A binder for this site on the medium chain of glyceraldehyde dehydrogenase (CutB) from Sulfolobus acidocaldarius faced a mixed surface. Nonpolar side chains lay beside charged groups and exposed loop backbone, so covering the former risked stripping water from the latter without offering hydrogen bonds in return.

The target sequence was: MYPPEFSYVRAESLQEALKFLEGNDNTRPLAGGQSLIPMLKLRVLSPDYILDINRLNELNYVKTSLNGVSIGALTRYHDILSNDIVKSKVPLMHHATRTIGDMQVRNMGTIGGAISNADPASDMPVVLTALNATIILSSASGSRSVKALDFFKGPFTTDTNKGELVTQIEVPVLDGYKTVYKKVVRRAGDYALASVALAIKLKGNEIEDIKLAYGGVHDKPFRAMEVEKNVIGKKLNDDLVKDIASKVSSQINPPSDHRGSSWYRREVVKVLTMKAFKEVA

The starting binder, a nanobody numbered sequentially along its chain, was: QVQLVESGGGVVQPGRSLRLSCAASGFTFSDYYMGWYRQAPGKQRELVAYIYGSSGSTYYADSVKGRFTISRDNSKNTMYLQMNSLKPEDTAVYYCARGDWTGFDYFDYWGQGTQVTVSS

Predicted starting complex, target first:
């Protein structure tokens, strides 16, 4: 493995970072402690500049908001995991964060870095897609909002325009929902073979609303929109869950790689789906 | 045995077009994403484009976006790169690569390469 050729620059303020991005094409922001892992991936992307934004402490926060919970893009996984607002108001995110790697990964990784990288095996993009969170993109000229369903475009590809930086994530609070996040790994510390995020609201045993997303088994986080729509109003039971698992398994596009075949991942999705529904039933 | 064989390279004038092909064998082609890399003399190799599945998402390097189109025909186990409006800076050896989603390099097998030269 030999090192990529790039220039390293560190921003001391958000304004400085945004101005640098406006003026310098082919720049990749660095958030959190992903420098070692992103360095290996830089051979694929070949940026001219790495812009280190880790000093931007104004982007490190978790706050309640009118629309839910606002999370600054440089908030670390460790801080998300230990945050009482996230634990109580966004348990799906809390549960998913608990499954992320080892303690060093959680201490160094940031939510903004993870979603900007858009690794197909990453956990946070799946959670945000299930919740259809709002992602705030800032540039030197202003800001815009993008829903998670529109933000992830493919492997390592997002709706981020040149000169833009993810600065905030807004997550809805889903009162009355039961939530679960599950994933299958081949070995502890490995990337997920498949993952599922489920949020479901039941009236008795009848499905009032459902949010169902999968990771590791499509080119981007897969939101099972057609399945969700077709099960509203139905009674939750084992036969329905088997039907849901079968339909989702037929709609995903999992890869083959050294960890597992496309066929194997389809089977894992069926099992994960059934286990997720069992936990919330 | 995995094999990737590139073809379609050549010498062309600026502004012209070429179409590269990559014939794949030894694996279930439709299960893997595929990509094109290039390496100019004295430069690091760089990702040009990749394609996920038969009609899934594509990626293009900024330097080729709008000019190059990646495609694949899973029935023929073949990936293509249509290169329009070629520039001298597109001169390189072009490599076909098979994706490995979770590997360090994201691509685990490479072809021998085909030379593309753009000069007046």
């Amino acid at each position: 493995m030999y090192p990529p050729e790039f220039s390293y620059v560190r921003a001391e303020s958000l304004q400085e970072a945004l101005k640098f991005l406006e003026g310098n094409d082919n720049t990749r922001p660095l958030a959190g402690g992903q420098s070692l892992i992103p360095m290996l991936k830089l051979r694929v992307l070949s940026p001219d500049y790495i812009l280190d934004i880790n000093r931007l402490n104004e982007l490190n926060y978790v706050k309640t908001s009118l629309n839910g919970v606002s999370i600054g893009a440089l908030t670390r996984y460790h801080d998300i995991l230990s945050n009482d607002i996230v634990k109580s108001k966004v348990p799906l995110m809390h549960h998913a964060t608990r499954t992320i790697g080892d303690m060093q990964v959680r201490n160094m990784g940031t939510i903004g870095g993870a979603i900007s990288n858009a690794d197909p095996a990453s956990d946070m993009p799946v959670v945000l897609t299930a919740l259809n969170a709002t992602i705030i993109l800032s540039s030197a000229s202003g800001s815009r909002s993008v829903k998670a369903l529109d933000f992830f475009k493919g492997p390592f590809t997002t709706d981020t325009n040149k000169g833009e930086l993810v600065t905030q994530i807004e997550v809805p609070v889903l009162d009355g929902y039961k939530t679960v996040y599950k994933k299958v790994v081949r070995r502890a510390g490995d990337y997920a073979l498949a993952s599922v995020a489920l949020a479901i609201k039941l009236k008795g045993n009848e499905i009032e609303d459902i949010k169902l997303a999968y990771g590791g088994v499509h080119d981007k986080p897969f939101r099972a929109m057609e399945v969700e729509k077709n099960v509203i109003g139905k009674k939750l039971n084992d036969d329905l869950v088997k039907d849901i698992a079968s339909k989702v398994s037929s709609q995903i596009n999992p890869p083959s790689d050294h960890r597992g075949s496309s066929w194997y991942r389809r089977e894992v999705v069926k099992v994960l789906t059934m286990k997720a529904f069992k936990e919330v039933a | 045995q995995v094999q990737l064989v590139e073809s379609g390279g050549g010498v062309v004038q600026p502004g012209r077009s070429l179409r590269l092909s990559c014939a794949a064998s030894g694996f279930t082609f439709s299960d893997y994403y595929m990509g094109w890399y290039r390496q100019a003399p004295g430069k690091q190799r760089e990702l040009v484009a990749y394609i996920y599945g038969s009609s899934g998402s594509t990626y293009y390097a900024d330097s080729v976006k709008g000019r190059f189109t990646i495609s694949r025909d899973n029935s023929k186990n073949t990936m293509y790169l249509q290169m329009n409006s070629l520039k001298p800076e597109d001169t390189a050896v072009y490599y076909c690569a098979r994706g490995d989603w979770t590997g360090f390099d994201y691509f685990d097998y490479w072809g021998q390469g085909t030379q593309v030269t753009v000069s007046s």

All structures and changes in binding here were computed, not measured. Each variant was built on and compared with the reference, the best design up to that point.

The first variant combined T102S and G103E in CDR3. Binder T102 had rested against target Y191 and R259, hydrogen-bonding to the latter, while G103 grazed target H258. With these swaps, the predicted association seemed to deteriorate. No reliable pose emerged, so contacts could not explain the loss.

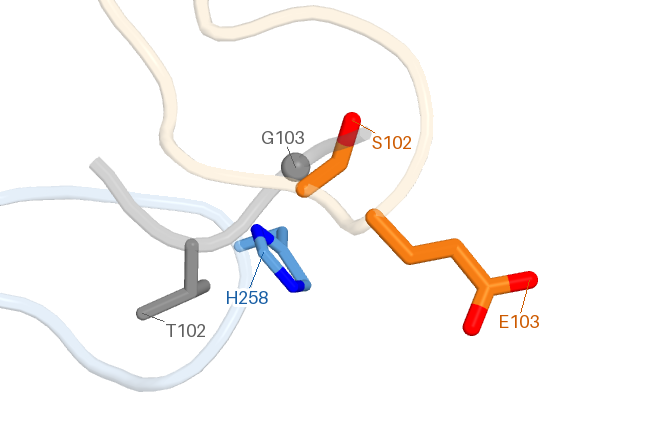
T102S and G103E near target H258, with the old binder overlaid on the new pose, old side chains gray, new ones orange and target residues blue. Only one of the repeated predictions is pictured each time, with dashes for its possible hydrogen bonds; the text counts only contacts that most of the models share.

Next came D31N, Y52H, G53S and Y106W, spanning all three CDRs. Binder D31 had hydrogen-bonded to target S256 and touched S262. Binder Y52 had lain against target P155, H218 and D219 and bonded to the N253 backbone. Binder G53 had no steady partner, and Y106 met target V44 and F156. Together, the swaps were predicted to hinder binding. The pose was too uncertain to single out a cause.

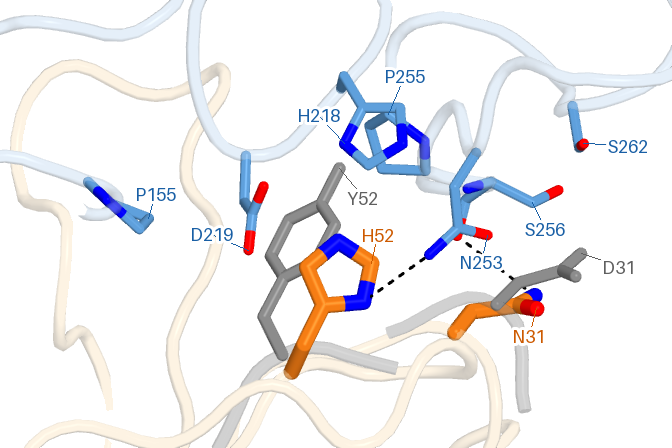
Y52H and D31N with target P155, H218, D219, N253 and S256.

Another variant carried Y52N, W101I and F104W. Binder Y52 had the contacts just described, W101 lay against target P120, G216 and P255, and F104 had no lasting contact. Binding was expected to be diminished, and again no dependable pose formed. Shrinking two contacting aromatics may have removed too much packing surface.

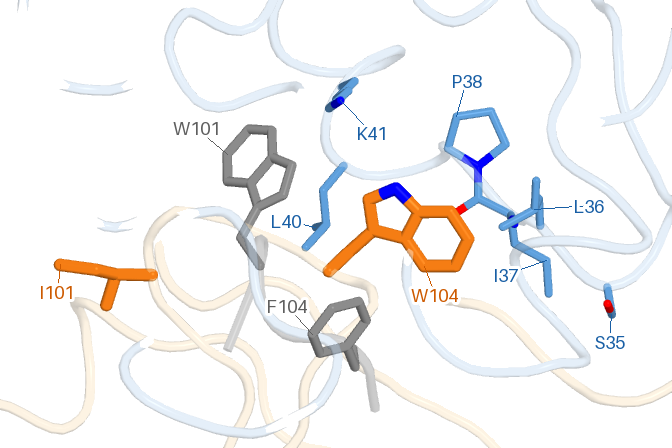
F104W and W101I near target P38, L40 and K41, with the old binder overlaid on the new pose.

Y50W and G53P in CDR2 were then combined with T102S, G103L and F104P in CDR3. Binder Y50 had touched target P155 and bonded to its backbone; of the others, only T102 had firm contacts, with target Y191 and R259. This variant was predicted to bind tighter and became the reference.

Binder W50 stayed on target P155 without the hydrogen bond, while P53 met target P255 and made a backbone hydrogen bond to N253. Binder S102 bonded to target H258, L103 leaned on that same histidine, and P104 grazed target K41. In the binder framework, Y37 and Q44 gained bonds to target L42 and R43, respectively. The prolines may have stiffened their loops in useful shapes, though no swap could be credited alone.

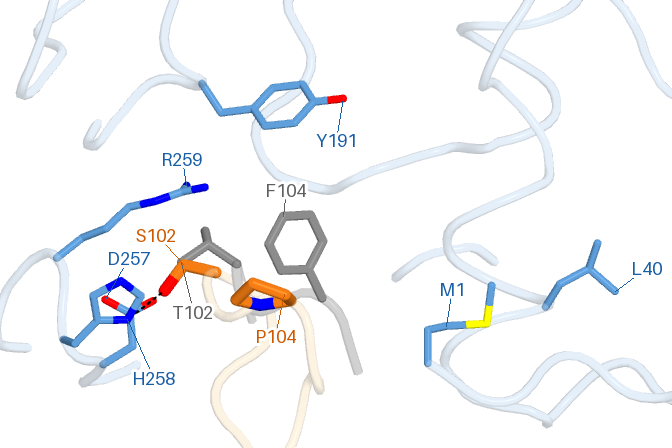
T102S and F104P with target L40, Y191, H258 and R259.

Y33H in CDR1 and S55G in CDR2 followed. Binder Y33 had no steady contact, and S55 only brushed target D219 and N253. The target was predicted to be held slightly more weakly, so neither swap was kept. Neither new residue found a partner, and the hydrogen bonds from binder P53 and Y37 disappeared, suggesting an indirect effect on how the binder sat.

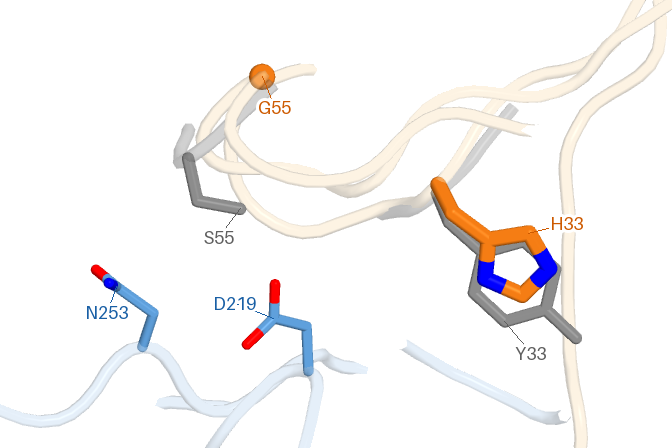
S55G and Y33H with target D219 and N253.

P53G and S54N altered adjacent CDR2 positions. Binder P53 had engaged target N253 and P255, while S54 brushed N253. The modelled association seemed to deteriorate, and the reference stood. Both new residues merely grazed target N253, and the framework bonds to target L42 and R43 were lost. Glycine probably sacrificed both the packing and the rigidity of the proline ring, although S54N may have contributed.

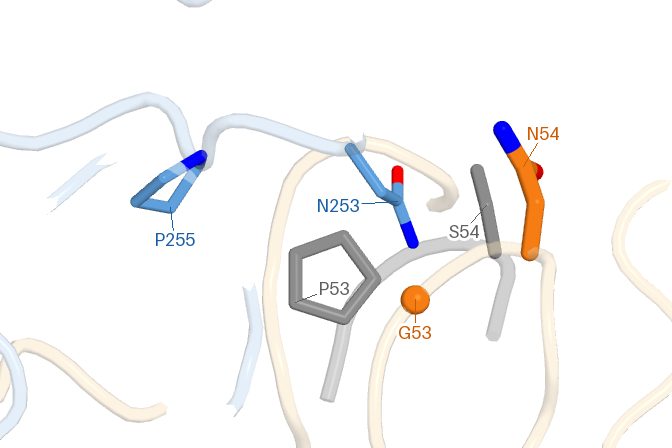
P53G and S54N beside target N253 and P255.

S55G was next paired with G99S in CDR3. Binder S55 had lightly touched target D219 and N253, and G99 had no stable contact. The pair was computed to be roughly binding-neutral and was not adopted. Neither new residue engaged the target, but the pose shifted. Binder Y33 reached target P155 and P255, while binder D31, Y37 and Q44 each lost an interaction. These changes may have cancelled out.

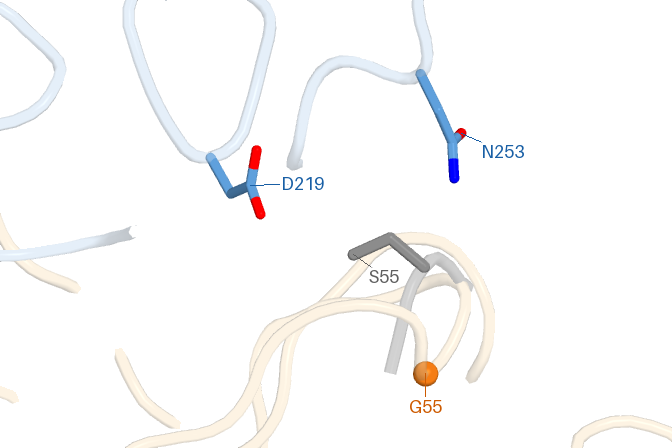
S55G beside target D219 and N253.

The next variant combined S30Y in CDR1 with S55G, W101F and Y106W. In the reference, binder S30 had no steady partner and S55 only glancing ones. Binder W101 now lay on target P155, and Y106 on target P38 and L42. Given these swaps, binding was expected to improve, and all four were carried forward.

In a shifted pose, binder F101 lay against target P155 and F156, W106 spanned target K41, V44 and F156, and P104 reached target L40. Binder Y30 and G55 made no steady contact. The two CDR3 aromatics were plausible contributors, since their rings could shield nonpolar target surface from water, but neither was tested alone.

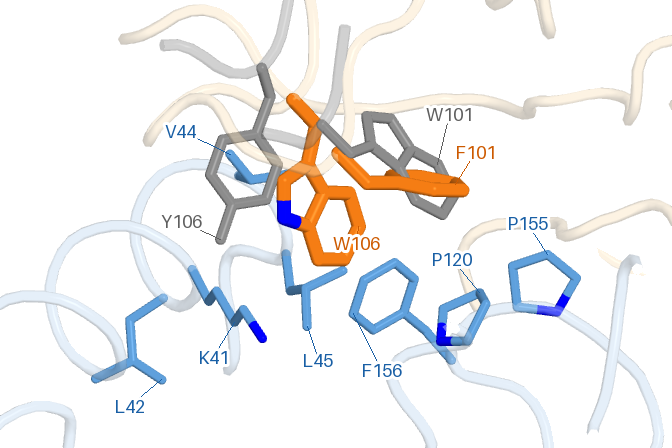
Y106W and W101F with target K41, V44, P155 and F156.

D31N and D100H then removed two acidic side chains. Binder D31 had hydrogen-bonded to target S256 and touched S262. In CDR3, D100 had bonded to target H258, including its backbone, while sitting near the like-charged target D257. This variant was predicted to bind far more weakly, gave no trustworthy pose and was dropped. The aspartates' hydrogen bonds may have mattered more than any relief from repulsion.

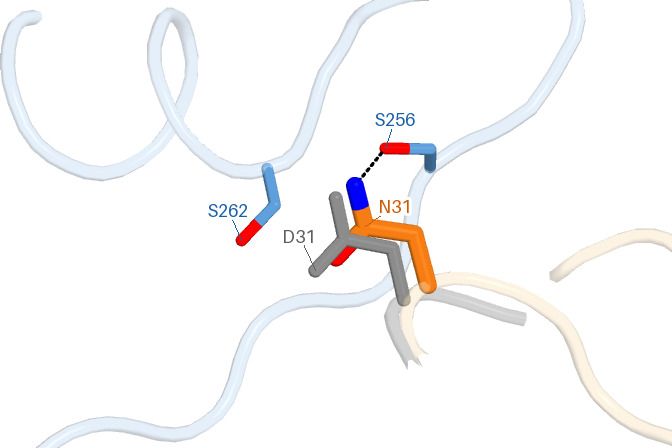
D31N beside target S256 and S262.

S54K was tried with S102T, a return to the starting threonine. Binder S54 had no steady contact, while S102 bonded to target H258 and touched R259. The target was predicted to be held more tightly, making this the new reference.

Binder T102 kept the contact with target R259 but not the hydrogen bond, and K54 sat near target R266, another positive charge. Binder P53 gained a backbone bond to target N253, while D31 lost one bond to target S256. These contacts did not readily explain the improvement.

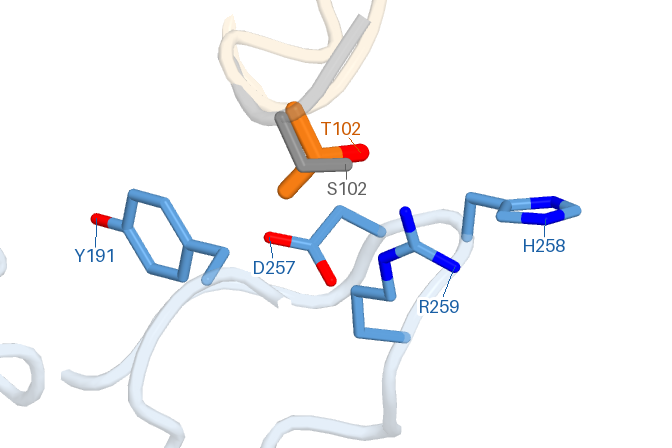
S102T with target Y191, D257, H258 and R259.

P53S came alone, replacing the proline that touched target P255 and bonded to N253. With this swap, the predicted association seemed to deteriorate, so proline stayed. Serine kept the backbone bond but lost the packing, and binder Y52 and S57 lost interactions with target D219, despite gains elsewhere. As the earlier glycine variant had suggested, the ring probably supplied a nonpolar contact and held CDR2 in shape.

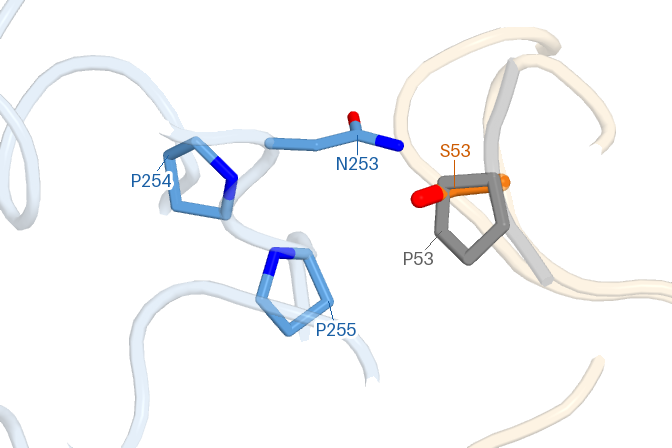
P53S beside target N253, P254 and P255.

F101Y added a single hydroxyl to the binder ring that lay on target P155 and F156. It was predicted to hinder binding and was not kept. Binder Y101 left target P155, touched D119, P120 and F156, and made a backbone hydrogen bond to target K41. The hydroxyl may have been costly to bury, favoring a different ring placement. A new hydrogen bond was thus no guarantee of a better design.

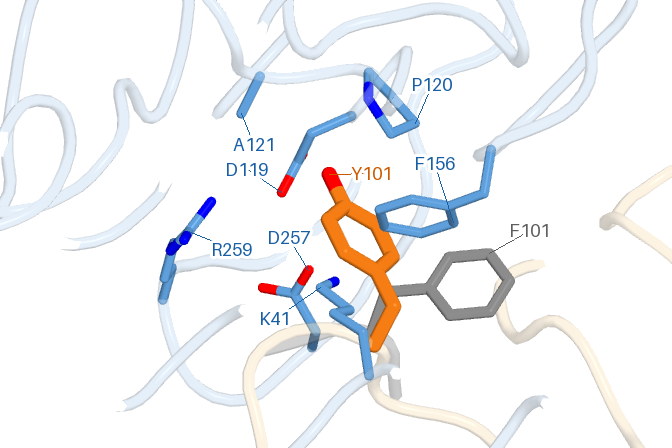
F101Y with target K41, D119, P120 and F156.

Y30S, K54S and T102N came together. Binder Y30 had no steady partner, K54 lay near target R266, and T102 touched target R259. Binding was expected to be diminished, leaving the reference unchanged. Binder S54 bonded to target N253 and N102 to target D257 and R259, while binder P53 lost its backbone bond. The new polar contacts may not have repaid the cost of displacing water, but the cause was not isolated.

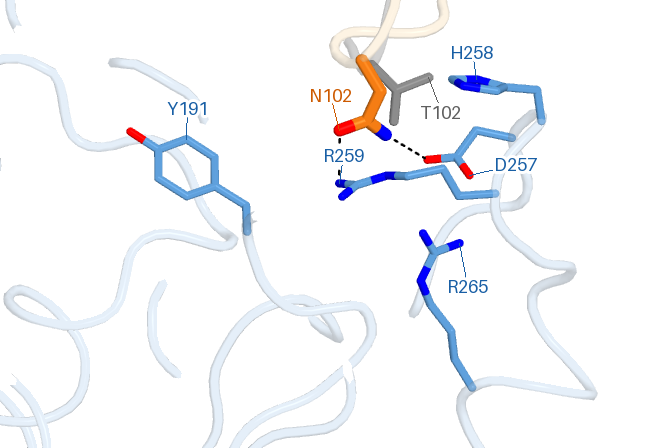
T102N with target Y191, D257, H258 and R259.

Y30S was also combined with T102S and L103K. Of the old residues, only T102 had a steady contact, with target R259. This variant was predicted to bind more weakly and was set aside. Binder S102 bonded to target H258 and K103 leaned on it, while W106 lost target V44. That lost packing may have mattered, as might Y30S, which this variant shared with the previous one.

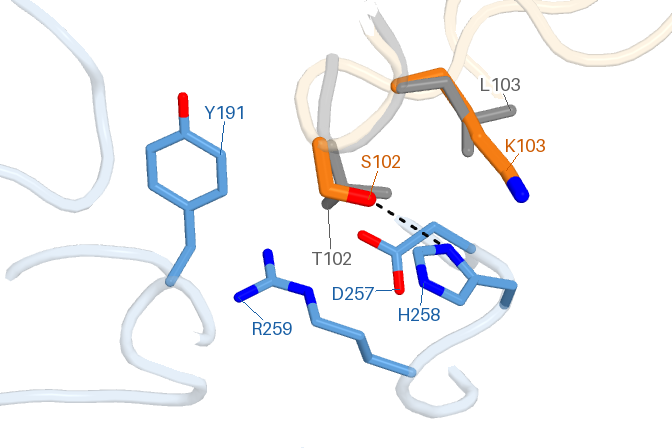
T102S and L103K with target D257, H258 and R259.

The best design overall was therefore the reference established by S54K and S102T. It carried S30Y, Y50W, G53P, S54K, S55G, W101F, G103L, F104P and Y106W, and was predicted to bind far better than the start, with a confidently modelled interface.

Its sequence was: QVQLVESGGGVVQPGRSLRLSCAASGFTFYDYYMGWYRQAPGKQRELVAWIYPKGGSTYYADSVKGRFTISRDNSKNTMYLQMNSLKPEDTAVYYCARGDFTLPDWFDYWGQGTQVTVSS

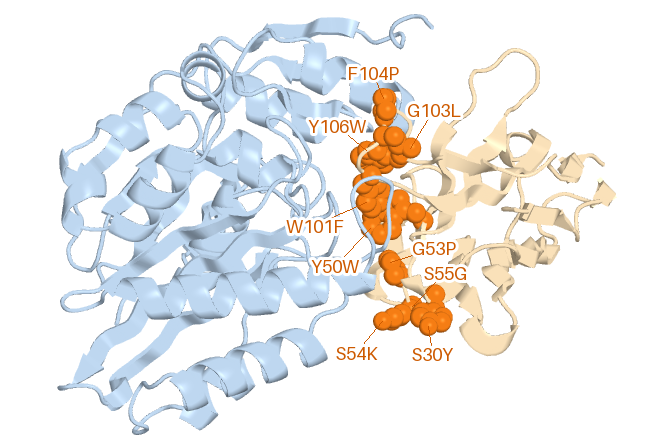
The final complex, with the target pale blue, the binder pale orange and side chains that differ from the start as orange spheres.

For this target, the predictions favored rings over the nonpolar patches. The clearest evidence, from single swaps, was for binder proline at 53 against target P255 and phenylalanine at 101 against target P155 and F156. Binder Y33, W50 and Y52 also gathered around target P155, while W106 covered target K41, V44, L45 and F156.

Around that packing, the favored design placed polar partners: binder D31 on the target S256 backbone, Y52 and S57 on target D219, D100 on the target H258 backbone, and D105 in a salt bridge with target R43. Grouped swaps gave more tentative support for keeping aspartates at binder 31 and 100, tyrosine at 52, and threonine at 102 against target R259. The predictions argued against a small flexible residue at 53, a hydroxyl on the ring at 101, replacing both aspartates together, and giving up nonpolar packing merely to add hydrogen bonds.